Substitutions in a minibinder against an archaeal protein adenylyltransferase

The target, an archaeal protein adenylyltransferase or one domain of it: MNKRKIAEKFSKSLDYPGIERVILFGSVARREDKEDSDIDLLIISANKIEAKNEVMRKVTDVLLETGIYVSAKVISPDEFERLQNTHFISQVKKEGVPIG

The starting binder, 93 residues long: DDDFLDRLIEAIRTRSHRRGLLKIFRDRFYNILEDVGDDDEDEEALAAVAALYFFASMLLEYVERHGISDDEEIEEMLEEFEDAYEEYRDLLQ

Predicted starting complex, target first:
């Protein structure tokens, strides 16, 4: 199964309009993923609690349907800006693929 | 949300997707702990959630080291995890 397409379907299925950005990163974004690789997402939303709830529901749906775990990190726009110089955000900026 | 976790605890018994299910449990417990405000007075329930978070994390570490399998140690650890989850659910009533 194509994990890039699963990530895109996951992003499209998110019903909460407060989610501002969905960024794919990690091995799937680098096209280095293996059968047991997780899908790594960074999700940006000013309302983290509502976003986390919606994300958790959809992560569960994907796991039960496909067996694949979506590792989604939810941060606020302020956190994303403040953390620009960290190793984590630098990696996301270098290899990330916007998918929503 | 707790009803969806009740459904997921049943899924662990089918042995399908156990690694992913444990990650979902760990993430849910982490979110509960992260979202607690200072005016939350149910300290016993929060302590139970913290214990479940660490238990799920230990199970994941064990699976990472030994691979997911049908060995007796994993089944015993999962039974203890299920018992701890039921105790947490009892505190919410």
């Amino acid at each position: 199964m194509n994990k890039r397409k699963i990530a895109e379907k996951f992003s499209k299925s998110l019903d909460y309009p407060g989610i501002e950005r969905v960024i794919l990163f990690g091995s799937v974004a680098r096209r280095e993923d293996k059968e047991d690789s997780d899908i790594d997402l960074l999700i940006i939303s000013a309302n983290k609690i509502e976003a986390k709830n919606e994300v958790m529901r959809k992560v569960t749906d994907v796991l039960l349907e496909t067996g694949i775990y979506v590792s989604a990190k939810v941060i606020s726009p302020d956190e994303f800006e403040r953390l620009q110089n960290t190793h984590f955000i630098s990696q996301v900026k270098k290899e990330g693929v916007p998918i929503g | 949300d707790d009803d969806f976790l009740d459904r997921l605890i049943e899924a662990i018994r089918t042995r399908s997707h156990r690694r992913g299910l444990l990650k979902i449990f760990r993430d849910r417990f982490y979110n509960i702990l992260e979202d607690v405000g200072d005016d939350d007075e149910d300290e016993e329930a929060l302590a139970a959630v913290a214990a479940l978070y660490f238990f799920a994390s230990m199970l994941l570490e064990y699976v990472e080291r030994h691979g997911i399998s049908d060995d007796e140690e994993i089944e015993e650890m999962l039974e203890e995890f299920e018992d701890a989850y039921e105790e947490y659910r009892d505190l919410l009533q």

The binder's first two helices face a helical stretch of the target. There M56, V59, T60 and L63 form a largely nonpolar patch, with I49 and K52 toward one end. The target's Y69, on a strand, and D38 and G67, in loops, complete the starting site. Every structure and binding effect described here is a computed prediction, not a measurement.

1. How does the starting binder fare with F4W, L21V and R28Q? F4, in helix 1, rests on the target's M56 and T60. In helix 2, L21 lies against the target's L63, and R28 grazes its N53 and M56. The variant is a better predicted binder and becomes the running best. W4 extends to the target's R57, Q28 hydrogen-bonds to its K52, and V21 only brushes its L63. The binder's R7 also settles against the target's T60 and L64. The broader ring plausibly covers more of the target helix, though no substitution can be credited alone.

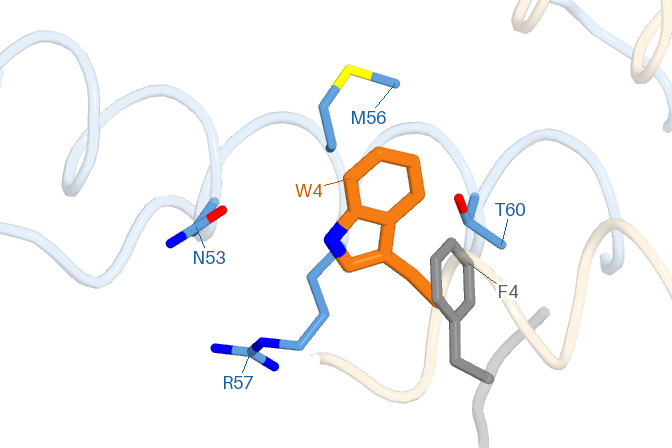
F4W beside the target's N53, M56, R57 and T60, with the old side chain gray, the new one orange and target residues blue. Only one of the repeated predictions is pictured each time, with dashes for its possible hydrogen bonds; the discussion ignores those that don't recur across predictions.

2. What follows from A11L, D27L and Q28W? The binder's A11 grazes the target's L64, D27 hydrogen-bonds to its Y69, and Q28 meets its K52 and M56. This variant ranks far lower, with no reliable placement on the target. Leucine cannot keep the hydrogen bond to Y69, and the added bulk may crowd the interface.

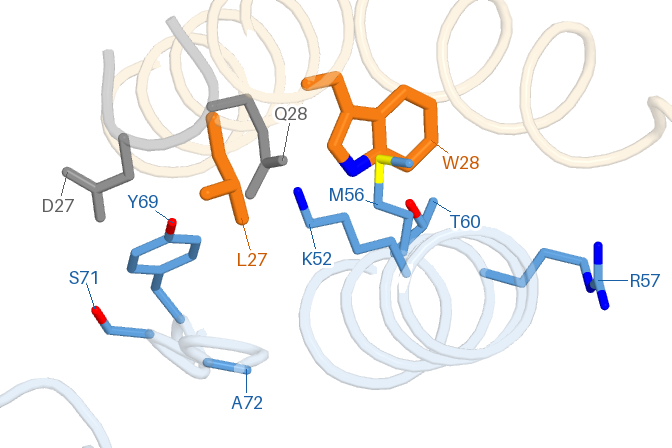
D27L and Q28W, with target residues including K52, M56 and Y69.

3. Suppose the substitutions are R7F, A11S and V21E. R7 forms a salt bridge with the target's D61 and lies along its T60 and L64, while A11 and V21 skim its L64 and L63, respectively. What happens? The result is a much poorer predicted binder whose position is uncertain. Phenylalanine cannot pair with D61, and the other substitutions put polar groups beside the target's leucines; either could be costly.

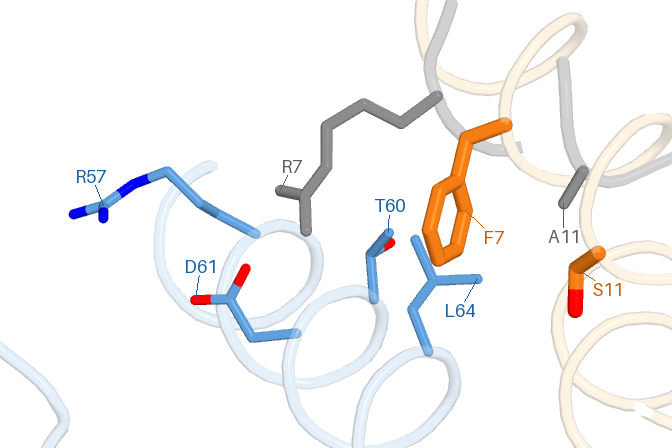
R7F and A11S, laid onto the earlier design's pose, near the target's T60, D61 and L64.

4. What do D2N, L8W and H17F do? D2, in a loop, has no lasting target contact, and L8 sits on the target's T60. H17 touches the target's L63, L64 and G67 and hydrogen-bonds to the L64 backbone. The variant ranks far lower. The binder shifts: W8 only grazes the target's L64, F17 keeps the leucines but loses the hydrogen bond, and W4 leaves the target's M56. The larger rings may not fit the earlier arrangement.

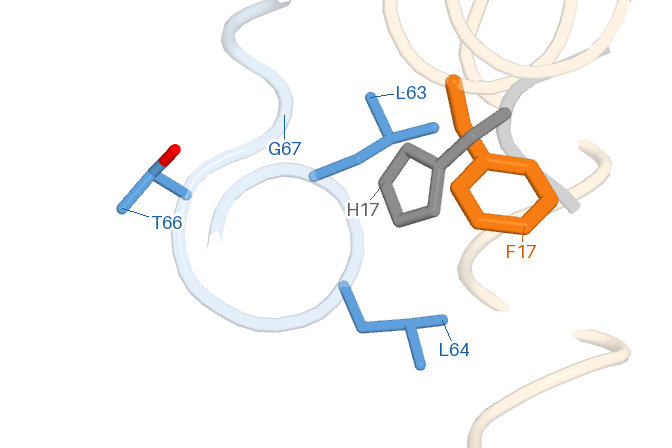
H17F beside the target's L63, L64, T66 and G67.

5. Where do W4R, L52K and E79R lead? W4 covers the target's M56, R57 and T60, whereas the binder's L52 (helix 3) and E79 (helix 4) make no regular contact. They give a much poorer predicted binder. R4 holds only the target's T60, suggesting that a flexible, charged chain replaces the ring badly. L52K might also disturb the binder's fold.

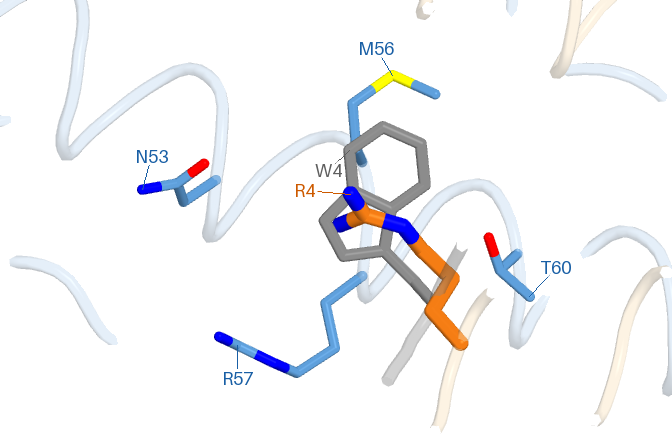
W4R beside the target's N53, M56, R57 and T60.

6. And if W4R comes with H17L and E75R? W4 spans the target's M56, R57 and T60, H17 meets its L63, L64 and G67, and E75, in helix 4, is off the interface. This combination ranks far lower too. R4 bonds to the target's R57 backbone and pairs with its D61, but the binder's R7 loses that salt bridge. R4 also misses M56 and sits near the like charge of R57, so the trade looks unfavorable. L17 keeps the packing of H17 without its hydrogen bond.

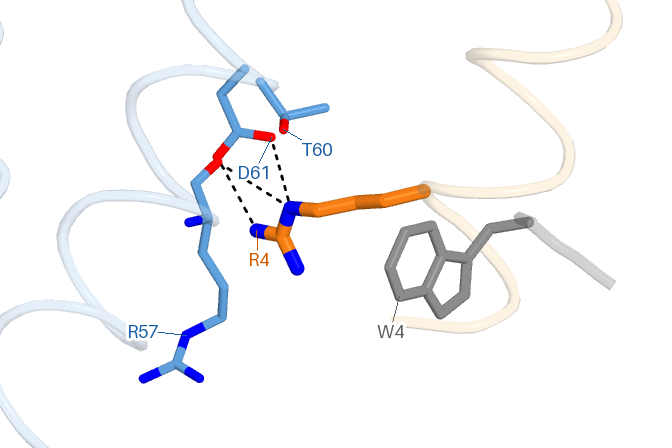
W4R near the target's R57, T60 and D61, with the old binder laid onto the new pose.

7. What is the effect of K23E alone? K23, in helix 2, forms a salt bridge with the target's D38 and leans on its Y69. The variant ranks higher and becomes the running best. E23 still leans on Y69 but now puts a negative charge near D38, so charge pairing does not explain the gain. The binder's I24 and D27 newly reach the target's M56, while H17 loses its backbone hydrogen bond. Helix 2 may simply seat better without the lysine.

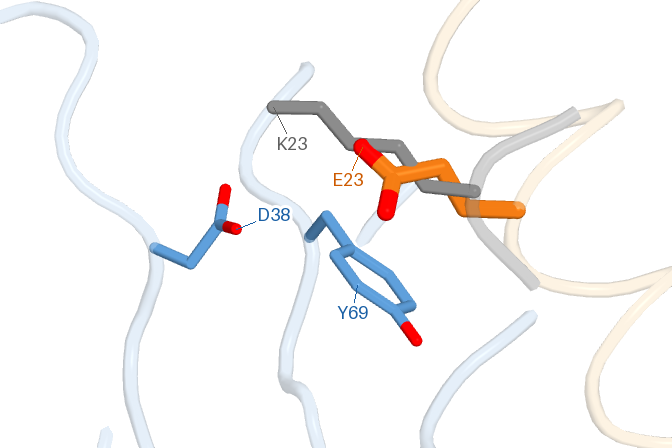
K23E beside the target's D38 and Y69.

8. How do A11M, I24L and R65E compare with this running best? A11 skims the target's L64, I24 nestles among its M56, V59, T60, L63 and Y69, and R65, in helix 3, has no stable target contact. They make a much poorer predicted binder. M11 gains packing on the target's L64, but L24 misses its V59, and the binder's W4, H17 and D27 each lose some packing. Leucine's different branching may fit this hollow less well.

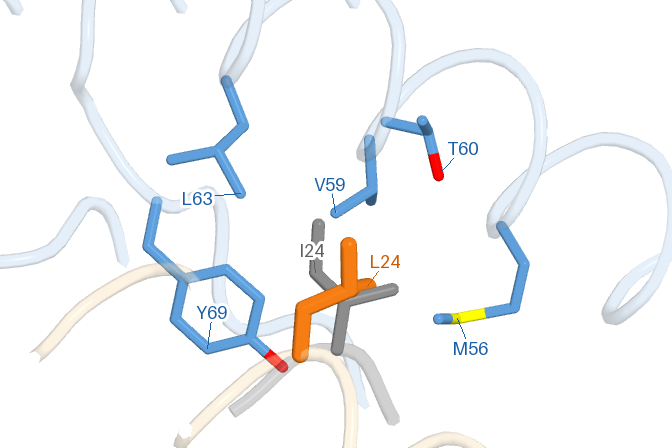
I24L among the target's M56, V59, T60, L63 and Y69.

9. What comes of L8F, H17Q and D35N? L8 rests on the target's T60, H17 lies against its L63, L64 and G67, and D35, in helix 2, pairs with its K52. The variant falls far lower in rank, and no dependable pose emerges. Asparagine removes the charge that paired with K52, and a ring may crowd position 8, but the cause stays uncertain.

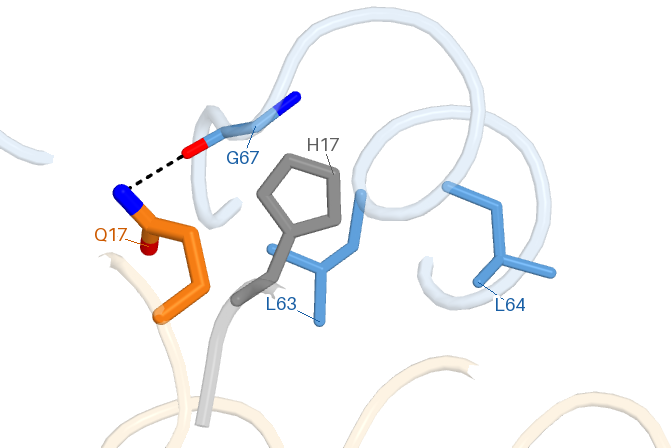
H17Q with the target's L63, L64 and G67.

10. How does the binder respond to H17L, E23L and D35Q? H17 touches the target's L63, L64 and G67, E23 lies on its Y69 close to D38, and D35 pairs with its K52. This is a better predicted binder, and all three substitutions are carried forward. L17 rests on the target's L63, L23 on its Y69 and Q35 on its I49. The K52 pairing goes, while the binder's R19 gains a salt bridge to the target's D38. Leucine suits these nonpolar partners, and removing the acid at 23 may make way for R19, though the contributions cannot be separated.

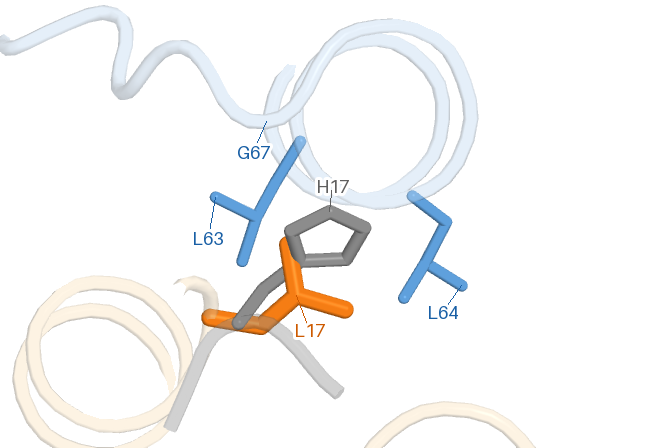
H17L beside the target's L63, L64 and G67.

11. What happens with W4K, A11M and E87A? W4 lies across the target's M56, R57 and T60, A11 grazes its L64, and E87, in helix 4, makes no steady contact. The variant ranks far below the running best. K4 keeps only T60 of the ring's partners and takes the target's D61 from the binder's R7, while M11 still just grazes L64. Lost ring packing is a likely cost.

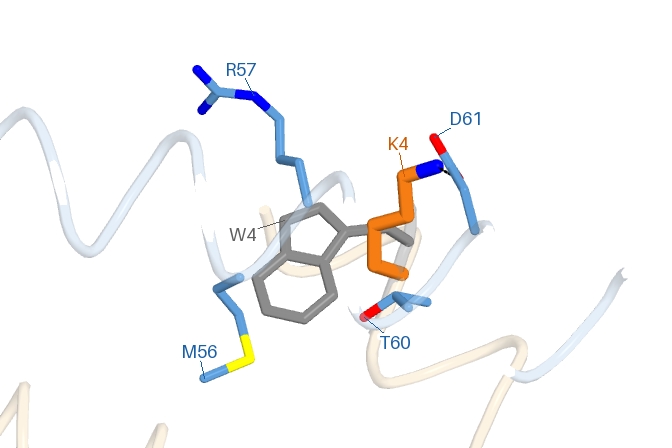
W4K beside the target's M56, R57, T60 and D61.

12. How do W4Q, L23V and I24V fare? W4 and I24 both cover the target's M56 and T60; W4 also touches its R57, and I24 its V59, L63 and Y69. L23 sits on Y69 as well. Together they yield a much poorer predicted binder. V23 keeps the target's Y69, but Q4 leaves its M56 and V24 retains only its L63 and Y69. The smaller side chains probably leave the central patch underfilled.

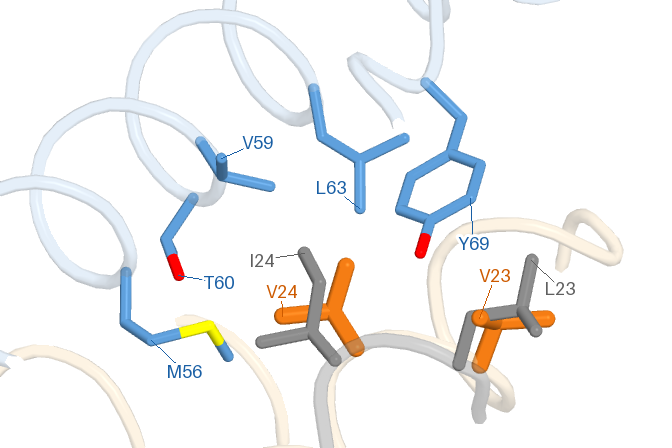
I24V and L23V with the target's M56, V59, T60, L63 and Y69.

13. What about L23K, I24L and L78H? L23 lies on the target's Y69, I24 fills the hollow between that ring and the target helix, and L78, in helix 4, is off the interface. The variant ranks far lower. K23 pairs with the target's D38 as the binder's R19 loses it, and L24 slips off the target's M56 and L63. The salt bridge apparently just changes hands while packing worsens.

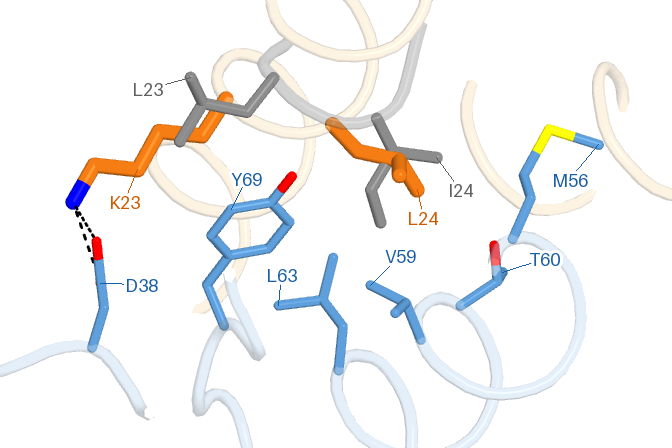
L23K and I24L with the target's D38, M56, V59, T60, L63 and Y69.

14. What if I24L is joined by Y53A and Y62F? I24 touches the target's M56, V59, T60, L63 and Y69; the binder's Y53 and Y62, in helix 3, have no lasting target contact. The outcome is a much poorer predicted binder. L24 keeps all the partners of I24, so the contacts explain little. A subtle misfit is possible, as is weaker packing within the binder after Y53A.

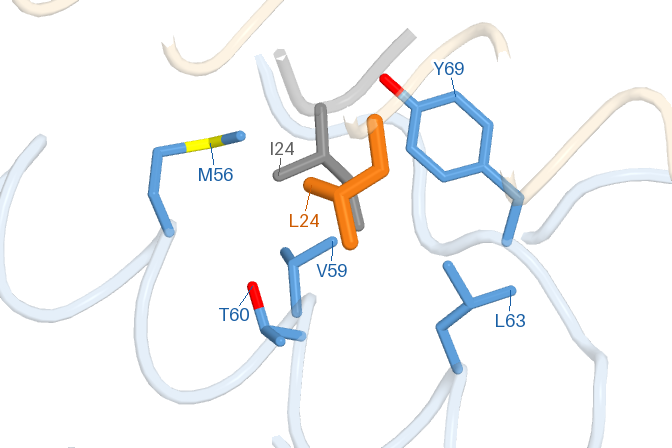
I24L surrounded by the target's M56, V59, T60, L63 and Y69.

15. What does R19G do by itself? R19, in helix 2, forms a salt bridge with the target's D38. The variant ranks far lower and cannot be placed with confidence. Glycine cannot make that bridge and also tends to destabilize helices. Since earlier designs docked without the bridge, a loosened helix may be part of the reason.

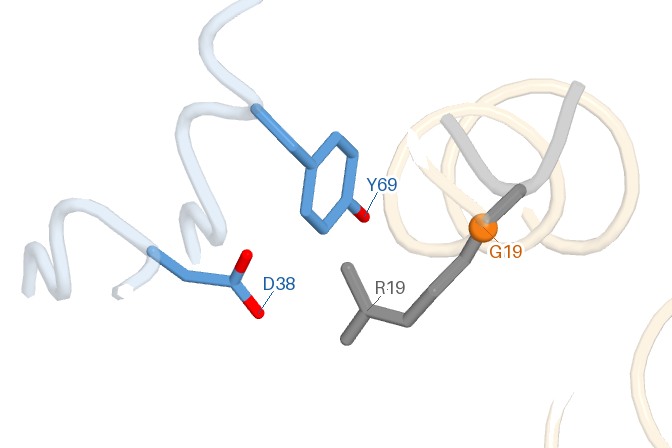
R19G, laid onto the earlier design's pose, near the target's D38 and Y69.

16. How do W4K, L23K and Q28L turn out? W4 covers the target's M56, R57 and T60, L23 rests on its Y69, and Q28 brushes its M56. This variant is a much poorer predicted binder. L28 gains packing on the target's M56, but K4 and I24 lose theirs. K4 and K23 pair with the target's D61 and D38, displacing the binder's R7 and R19. The lysines seem to compete for acids that already have partners.

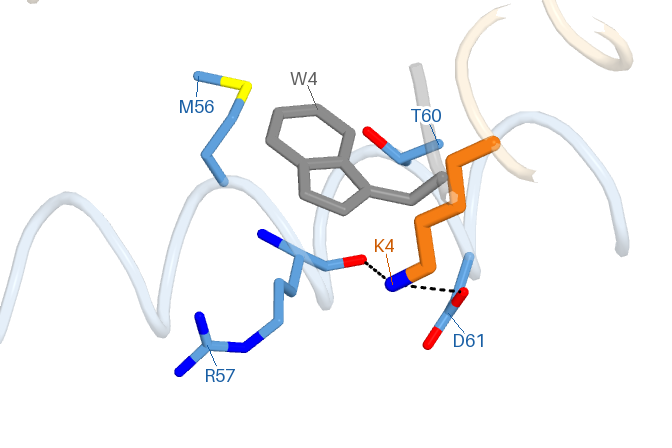
W4K with the target's M56, R57, T60 and D61.

17. What results from R7Q, L8M and R19H? R7 pairs with the target's D61 and lies on its L64, L8 skims its T60 and L63, and R19 pairs with its D38. The variant ranks far lower, without a trustworthy pose. Glutamine is neutral and histidine mostly so, which probably costs both salt bridges; the part played by L8M is unknown.

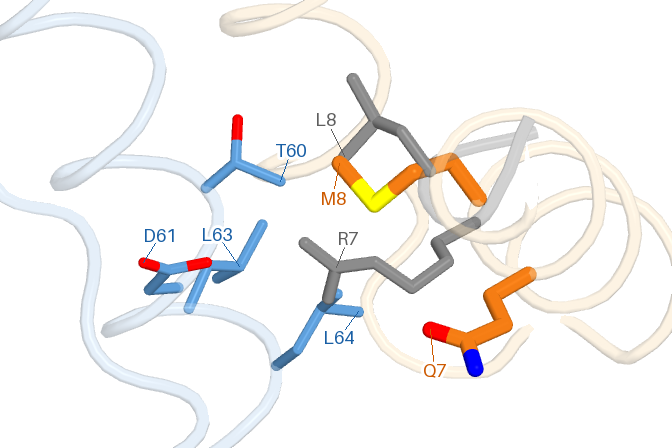
R7Q and L8M with the target's T60, D61, L63 and L64.

The best design overall is variant 10, which differs from the start by F4W, H17L, L21V, K23L, R28Q and D35Q. It is a far better predicted binder than the starting design, and its interface is modelled with confidence.

Its sequence: DDDWLDRLIEAIRTRSLRRGVLLIFRDQFYNILEQVGDDDEDEEALAAVAALYFFASMLLEYVERHGISDDEEIEEMLEEFEDAYEEYRDLLQ

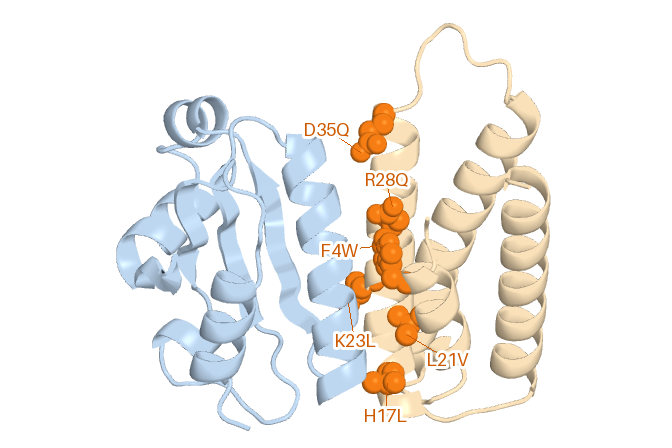
The final complex, with the target pale blue, the binder pale orange and the side chains that differ from the start as orange spheres.

For this target, the predictions favor close nonpolar packing with charge pairs at the edges. The binder's W4 lays a broad ring over the target's M56, R57 and T60, and I24 fills the hollow formed by its M56, V59, T60, L63 and Y69. Leucines at binder positions 17 and 23 meet the target's L63 and Y69, D27 hydrogen-bonds to that tyrosine, and Q35 rests on the target's I49. Around them, the binder's R7, R19 and E34 pair with the target's D61, D38 and K52.

The predictions disfavor lysine at binder position 23 and glycine at 19, each tested alone. Less certainly, because other substitutions came along, they disfavor polar or charged replacements for W4, leucine or valine at 24, aromatic rings at 8, and the loss of R7. A new salt bridge appears to offer little when it displaces an existing one or comes at the expense of packing on the central patch.